A nanobody against a Clostridium botulinum CHAP domain-containing protein

A loop phenylalanine is the landmark of this site on a CHAP domain-containing protein from Clostridium botulinum. Beside it lie a glutamate and strands bearing leucine, valine and isoleucine. All structures and outcomes here are computed predictions, and none has been measured in a lab.

The target, possibly one domain of the protein: MNKRRGLIQYRNGENEKPKVDDLLVFTDTEFGHVVIVTEVGDDYIEVIQQNMGSSSRDKFTLKYKNKKYFIGGKRSPAGWLRKANYN

The starting nanobody: QVQLQESGGGLVQAGGSLRLSCTASGRTDSILAMGWFRQAPGKEREFVATVIWSLGNTDYADSVKGRFTISRDNAKNTVYLQMNSLKPEDTAVYYCAAKDVYNLSSNREEFYWGQGTQVTVSS

Co-folded model of the target and the binder:
């Protein structure tokens, strides 16, 4: 069991819905790439990210199938991280 | 505010094995990934292996796939690099590196870096 203070992990394609302020983790780069969820719609996720020192917004698909949530589109994250003890 | 301490380097014959360790201390609760780079004399520092801390995903440079294995011990905040079937071309200083989850640009200058440990593979 991972004792990871401060962050709870959820895998893409499991039963936890992404929420605003979650950190989407992409593993298709060496040490990973992280974007911040800014909006959760019925079939999309909006994020803010940084590339080469510039900020940009981006949009991903959100699908709900068989009681599971999938973020996809041009890239799929491995999962997302959420701060524990939000208050 | 994160400190990385490597160990396990040394001299080994070609075909041999070494295991490197790197322990993180300080404010480690926001580490996204830990892993290894290496730098041979006269060459640029190159990626070797990484593990995404909370998700367990791993990645390797093509030159080490099948020979090196990265692993972690979450309780000790430690990553290991098991290096098997070592070749003279693996001779380098090996640097532990860690990326904070909030390093959104993925700029290597913002990684935490260890001081490096020498690995020398003799023929």
């Amino acid at each position: 069991m991972n004792k990871r203070r401060g962050l709870i992990q959820y895998r893409n394609g499991e039963n936890e819905k992404p929420k605003v302020d979650d950190l989407l983790v992409f593993t298709d780069t060496e040490f990973g790439h992280v974007v911040i969820v800014t909006e959760v719609g019925d079939d999309y996720i909006e994020v803010i990210q940084q590339n080469m020192g510039s900020s940009s917004r981006d949009k991903f698909t959100l699908k709900y199938k068989n009681k599971k949530y999938f973020i996809g589109g041009k890239r799929s994250p491995a999962g997302w991280l959420r701060k524990a003890n939000y208050n | 505010q994160v400190q990385l301490q490597e160990s396990g380097g040394g001299l080994v014959q070609a075909g041999g094995s070494l295991r490197l360790s790197c322990t993180a201390s300080g404010r480690t609760d926001s580490i996204l990934a830990m892993g290894w780079f290496r730098q041979a004399p006269g060459k640029e520092r190159e990626f070797v292996a990484t593990v995404i801390w909370s998700l367990g995903n791993t990645d390797y440079a093509d030159s080490v796939k099948g020979r090196f294995t990265i692993s972690r011990d979450n309780a000790k905040n430690t990553v290991y690099l098991q290096m098997n079937s070592l070749k003279p071309e693996d001779t380098a200083v090996y640097y532990c590196a860690a990326k904070d989850v909030y390093n959104l640009s993925s700029n290597r200058e913002e990684f935490y870096w260890g001081q490096g440990t020498q690995v020398t593979v003799s023929s």

Numbering is sequential along each chain, with no antibody scheme. The target's Phe31 sits among binder residues Ala33, Phe37, Phe47, Thr50, Ala97, Lys99 and Phe111, and its Glu30 forms a salt bridge with binder Arg108. Each mutant is built on and compared with the incumbent, the best design so far.

The first mutant is T50Y/L104T/F111V. Binder Thr50 hydrogen-bonds to the target's Glu30 backbone and, like Phe111, touches Phe31, while binder Leu104 rests on Val34 and Ile36. The model finds this mutant less likely to bind and cannot place it reliably. The swaps may distort the pocket around Phe31, but their effects cannot be separated.

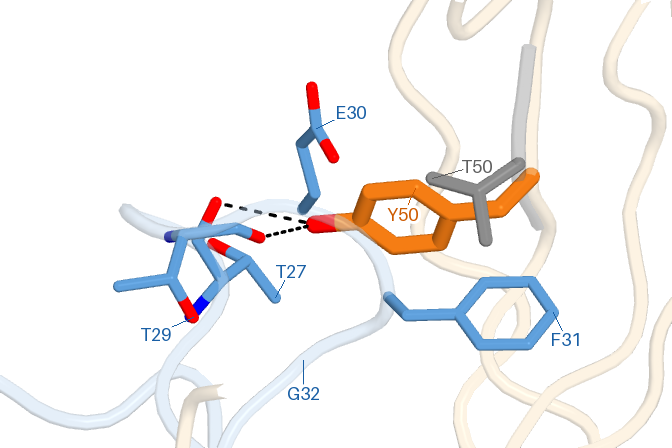
T50Y, with the old side chain gray, the new one orange, and target residues including Glu30 and Phe31 blue. Here and below, any dashes link polar atoms that lie close in one sampled model; the text follows the consensus of the predictions, so the two can differ.

L55F changes a CDR2 leucine that touches target Val25 and Ala78 and bonds through its backbone to Arg11. By the model, it is more likely to bind, and it becomes the incumbent. Phe55 gives up that bond but keeps both packing partners and adds Gln9, Gly79 and Leu81. The broader ring probably covers these strands better.

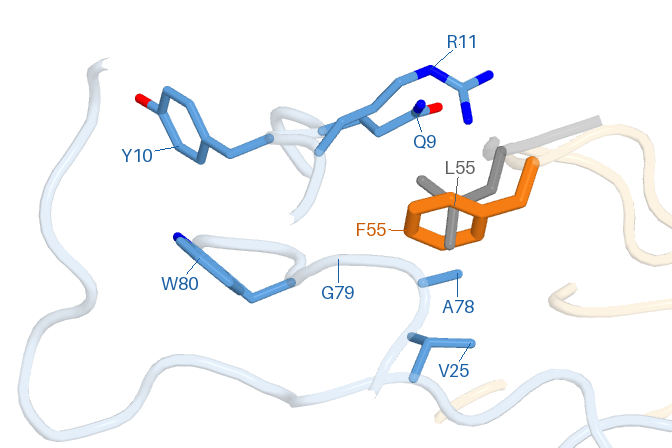
L55F beside target Gln9, Val25, Ala78 and Gly79.

In CDR3, V101Y replaces a valine lying against target Leu23 and Val34. Binding is predicted to be less likely, so valine stays. The tyrosine trades Val34 for Leu7, and binder Tyr102 loses target Leu23. Despite contacts gained elsewhere, the larger ring may crowd its neighbour.

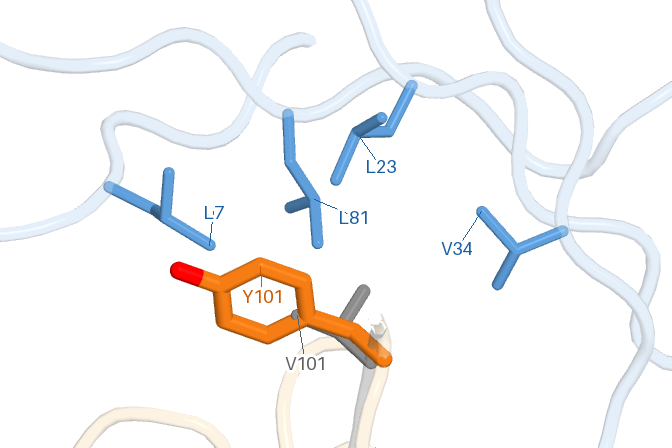
V101Y among target Leu7, Leu23, Val34 and Leu81.

S30D/F55L/S106Y alters binder Ser30, which has no stable contact, Phe55 on the strands, and Ser106, which grazes target Gly32 and His33. The model rates it less likely to bind. Tyr106 gains hydrogen bonds to target His33 and Arg75, but Leu55 no longer covers Ala78, Gly79 or Leu81. Losing the ring plausibly outweighs the new polar contacts.

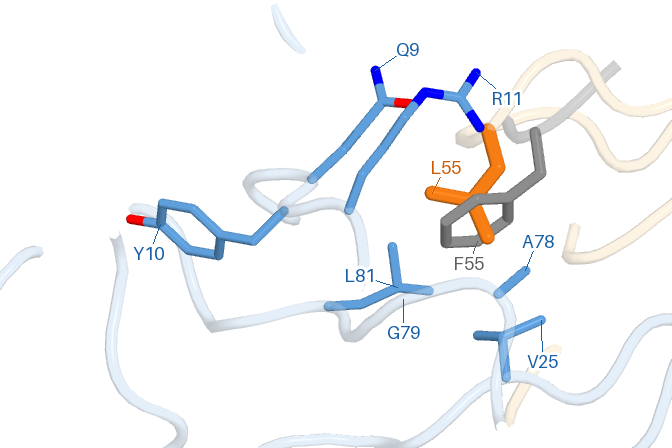
F55L against target Val25, Ala78, Gly79 and Leu81.

D29N removes the charge from a CDR1 aspartate that brushes target Arg5 and Gly6. The modelled chance of binding is about the same, and the incumbent stands. Asn29 settles against Gly6, a peripheral contact that seems to matter little.

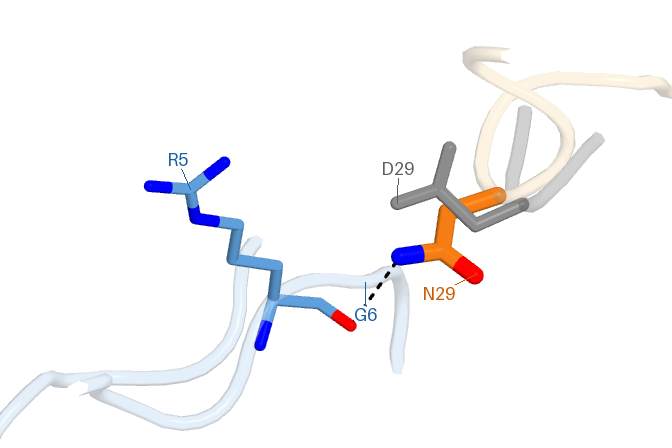
D29N near target Arg5 and Gly6.

L104T swaps only the CDR3 leucine on target Val34 and Ile36. This mutant is less likely to bind, according to the model. Thr104 still touches both and adds a hydrogen bond to the target's Gln50 backbone. A shorter, more polar side chain probably buries this greasy patch less well, and the bond does not appear to compensate.

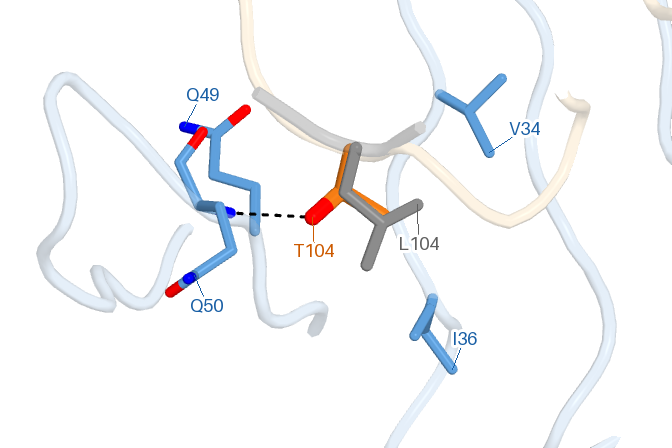
L104T with target Val34, Ile36 and Gln50.

V101A/L104M/S105G changes the binder's valine on target Leu23 and Val34, its leucine on Val34 and Ile36, and a serine just reaching Gln50. The model finds it about as likely to bind, and it is not kept. Ala101 makes only glancing contact, Met104 lies on Ile36 and Gln50, and binder Tyr102 picks up target Leu7. Gains and losses may cancel.

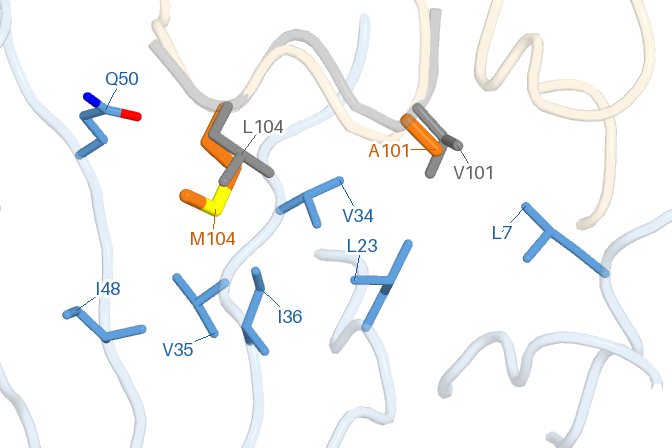
L104M and V101A with target Leu23, Val34, Ile36 and Gln50.

In S54L/F55N/A97P, the binder residues replaced are a serine whose backbone bonds to target Gln9, the ring on the strands, and an alanine against Phe31. Binding becomes less likely in the model. Leu54 takes over Gln9, Val25 and Ala78, Asn55 turns to Thr27, and Pro97 stays on Phe31. The leucine may be an incomplete substitute for the ring, though proline could also contribute.

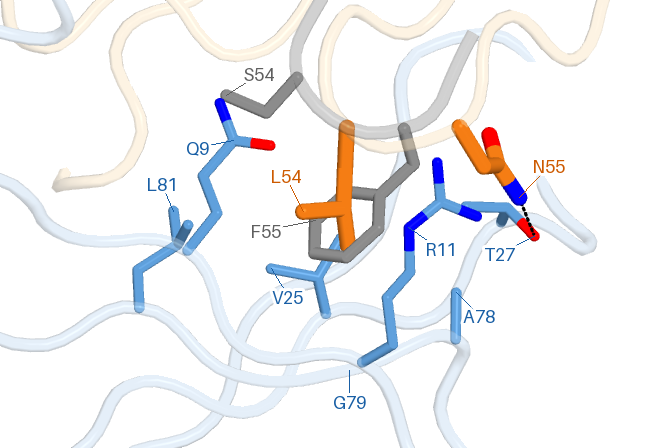
F55N and S54L with target Gln9, Val25, Thr27 and Ala78.

L32I/G35F/Y102P involves binder Leu32 on target Val25 and Gly32, Gly35 at the edge of Phe31, and Tyr102 on Leu23. The prediction makes it far less likely to bind, with no dependable pose. A ring at position 35 might take the space Phe31 needs, or proline might bend CDR3.

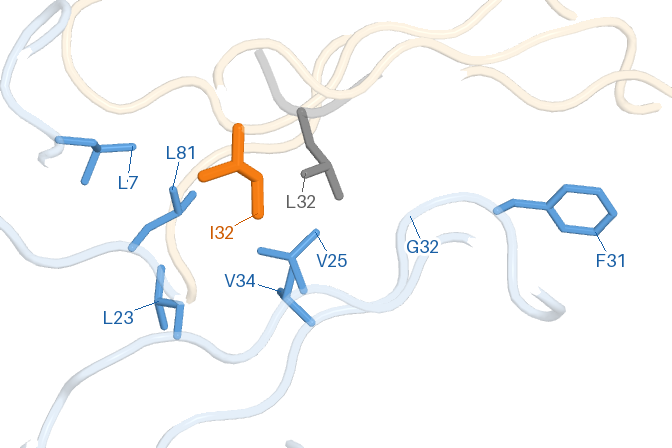
L32I amid target Val25, Phe31, Gly32 and Val34.

S54G strips the side chain from the CDR2 serine whose backbone bonds to target Gln9. The predicted likelihood of binding hardly moves, so serine remains. Gly54 keeps the bond and adds one to Arg11, while binder Phe55 reaches target Thr27. The backbone seems to do the work here.

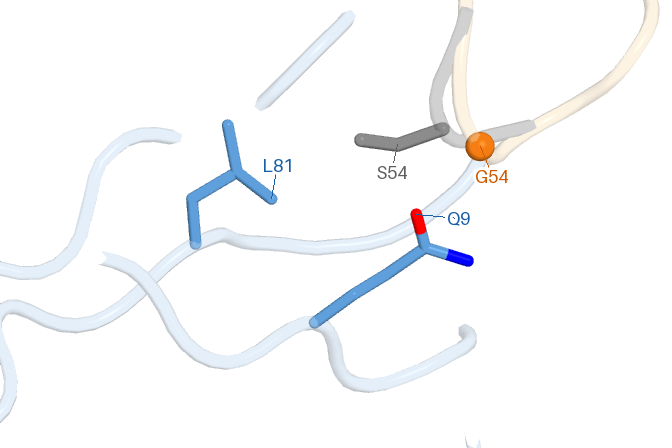
S54G beside target Gln9 and Leu81.

T50E/N57H/L104F replaces the binder's threonine on target Glu30 and Phe31, its asparagine bonded to Thr27, and its leucine on Val34 and Ile36. The model judges it more likely to bind, and these swaps join Phe55 in the incumbent. Glu50 hydrogen-bonds to the Phe31 backbone, His57 bonds to the Thr27 backbone, and Phe104 spans Val34, Ile36 and Gln50. Broader hydrophobic cover and well-placed backbone bonds may both help, but no swap can be credited alone.

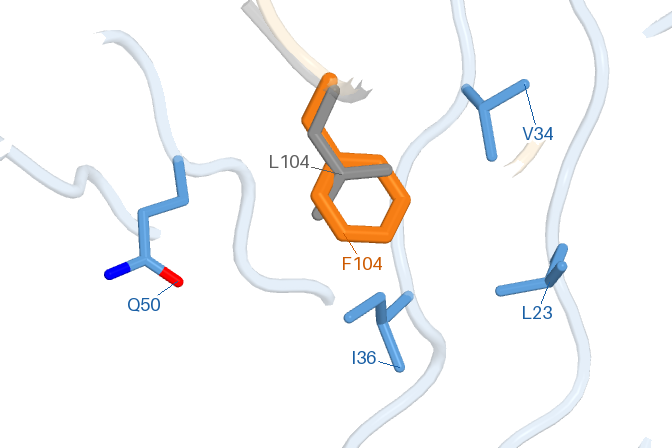
L104F with target Leu23, Val34, Ile36 and Gln50.

F111D exchanges the CDR3 ring that meets target Phe31 for a carboxylate. By the model, the mutant is far less likely to bind. No trustworthy complex emerges, probably because the swap removes a wall of the pocket and puts a charge beside a nonpolar ring.

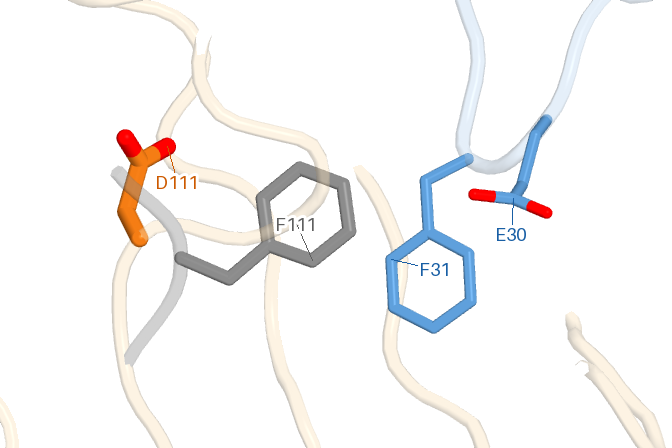
F111D overlaid on the incumbent's pose, with target Glu30 and Phe31.

G35P/F55M/F104M changes the binder's glycine near target Phe31 and its rings on the Val25 and Ile36 patches. Predicted binding is far less likely, and the placement is too uncertain to read contacts. Proline may disturb the strand beneath the pocket, and flexible methionines may cover less than rings do.

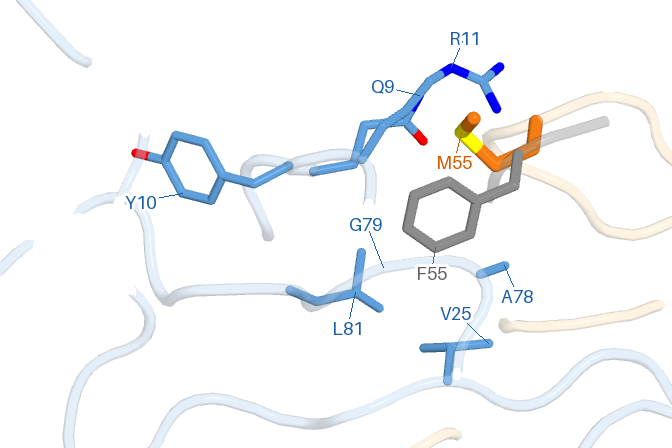
F55M overlaid on the incumbent's pose, with target Gln9, Val25, Ala78 and Leu81.

D29Y/G35V/S54L alters binder Asp29, which skims target Arg4 through Leu7, Gly35 beside Phe31, and Ser54, now against Leu81. It comes out far less likely to bind in the model, which offers no reliable arrangement. Every mutant replacing Gly35 has fared this way, suggesting little room there, although each carries other swaps.

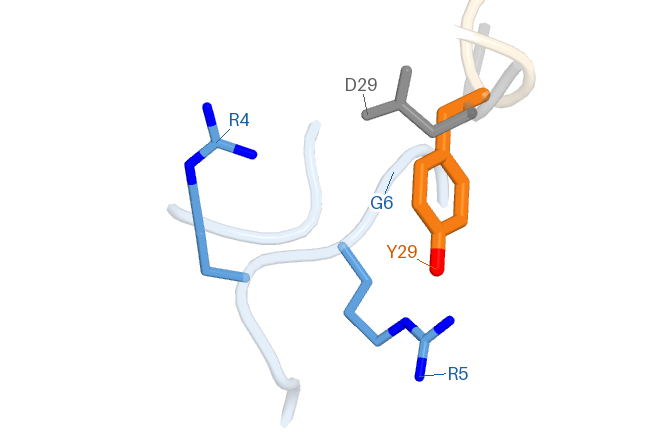
D29Y overlaid on the incumbent's pose, with target Arg4, Arg5 and Gly6.

F55D replaces the binder ring that now spreads over target Gln9 to Arg11, Val25, and Ala78 to Leu81. The model considers binding far less likely and cannot settle on a complex. Even with Arg11 nearby, a short, charged side chain presumably cannot cover this largely nonpolar surface and is costly to take out of water.

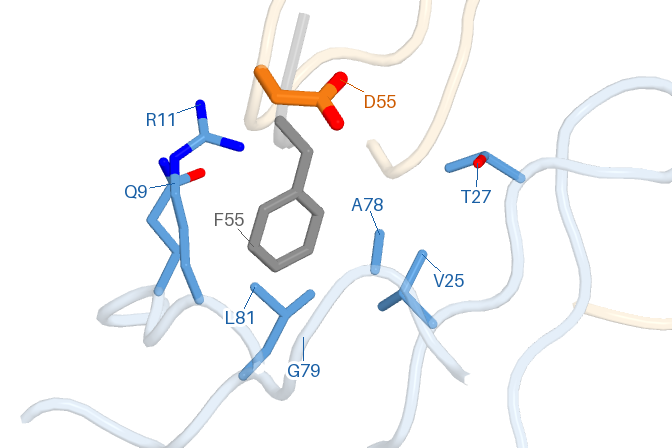
F55D overlaid on the incumbent's pose, with target Arg11, Val25, Ala78 and Leu81.

D29E/A33I/F55Y lengthens the binder's aspartate near target Arg5, enlarges its alanine against Phe31, and adds a hydroxyl to the ring over Val25. This combination is far less likely to bind, by the model, and its contacts cannot be assigned. Isoleucine could crowd Phe31, or the hydroxyl could be buried without a partner.

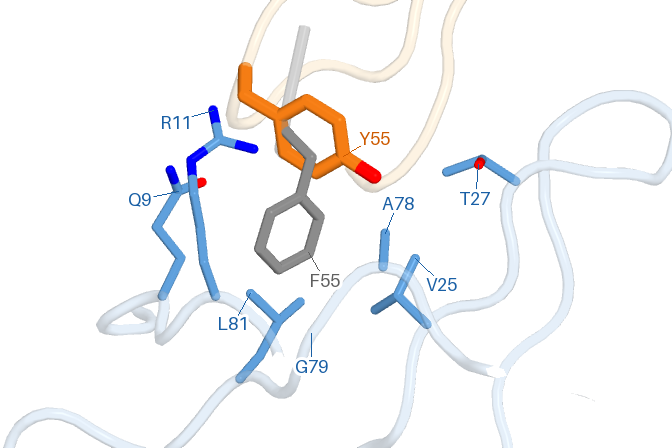
F55Y overlaid on the incumbent's pose, with target Gln9, Val25, Ala78 and Gly79.

L32F/A97S/F104L swaps binder Leu32 on target Val25, Gly32 and Val34, Ala97 on Phe31, and Phe104 on Val34, Ile36 and Gln50. In the prediction it is far less likely to bind and has no credible pose. Earlier incumbents carry Leu104, so bulk at 32 or polarity at 97 is the likelier cause.

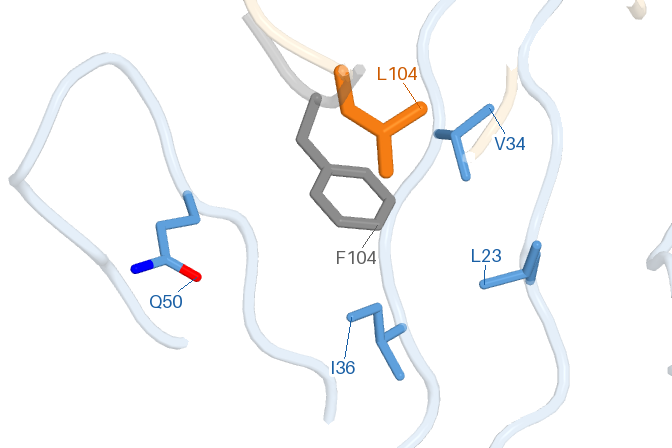
F104L overlaid on the incumbent's pose, with target Val34, Ile36 and Gln50.

The best design overall is T50E/L55F/N57H/L104F. The model finds it far more likely to bind than the starting nanobody, with moderate confidence in the interface.

Its sequence: QVQLQESGGGLVQAGGSLRLSCTASGRTDSILAMGWFRQAPGKEREFVAEVIWSFGHTDYADSVKGRFTISRDNAKNTVYLQMNSLKPEDTAVYYCAAKDVYNFSSNREEFYWGQGTQVTVSS

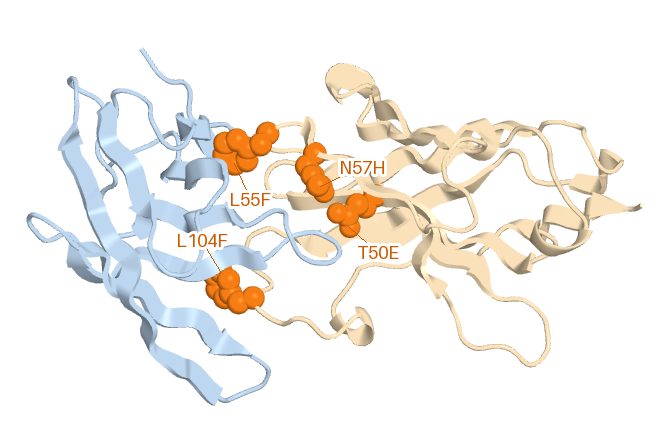
The final complex, with the target pale blue, the binder pale orange, and side chains that differ from the start as orange spheres.

The predictions favor a binder that encloses target Phe31 and covers the neighbouring strands with hydrophobic side chains. The binder's pocket combines aromatic walls, Phe37, Phe47 and Phe111, with small residues, Ala33, Gly35 and Ala97. On the strands, phenylalanine at binder position 55 has the clearest support. Position 104 suits a large nonpolar residue over target Val34 and Ile36, while the medium-sized Leu32 and Val101 fit between these patches. Around them, binder Glu50, His57 and Lys99 bond to the target's backbone and Arg108 pairs with Glu30, though none of these is tested alone.

The predictions disfavor aspartate at binder positions 55 and 111, threonine at 104 and tyrosine at 101. Combined swaps also caution, less firmly, against enlarging positions 32, 33 or 35. An added hydrogen bond is not expected to repay the loss of hydrophobic cover on this target.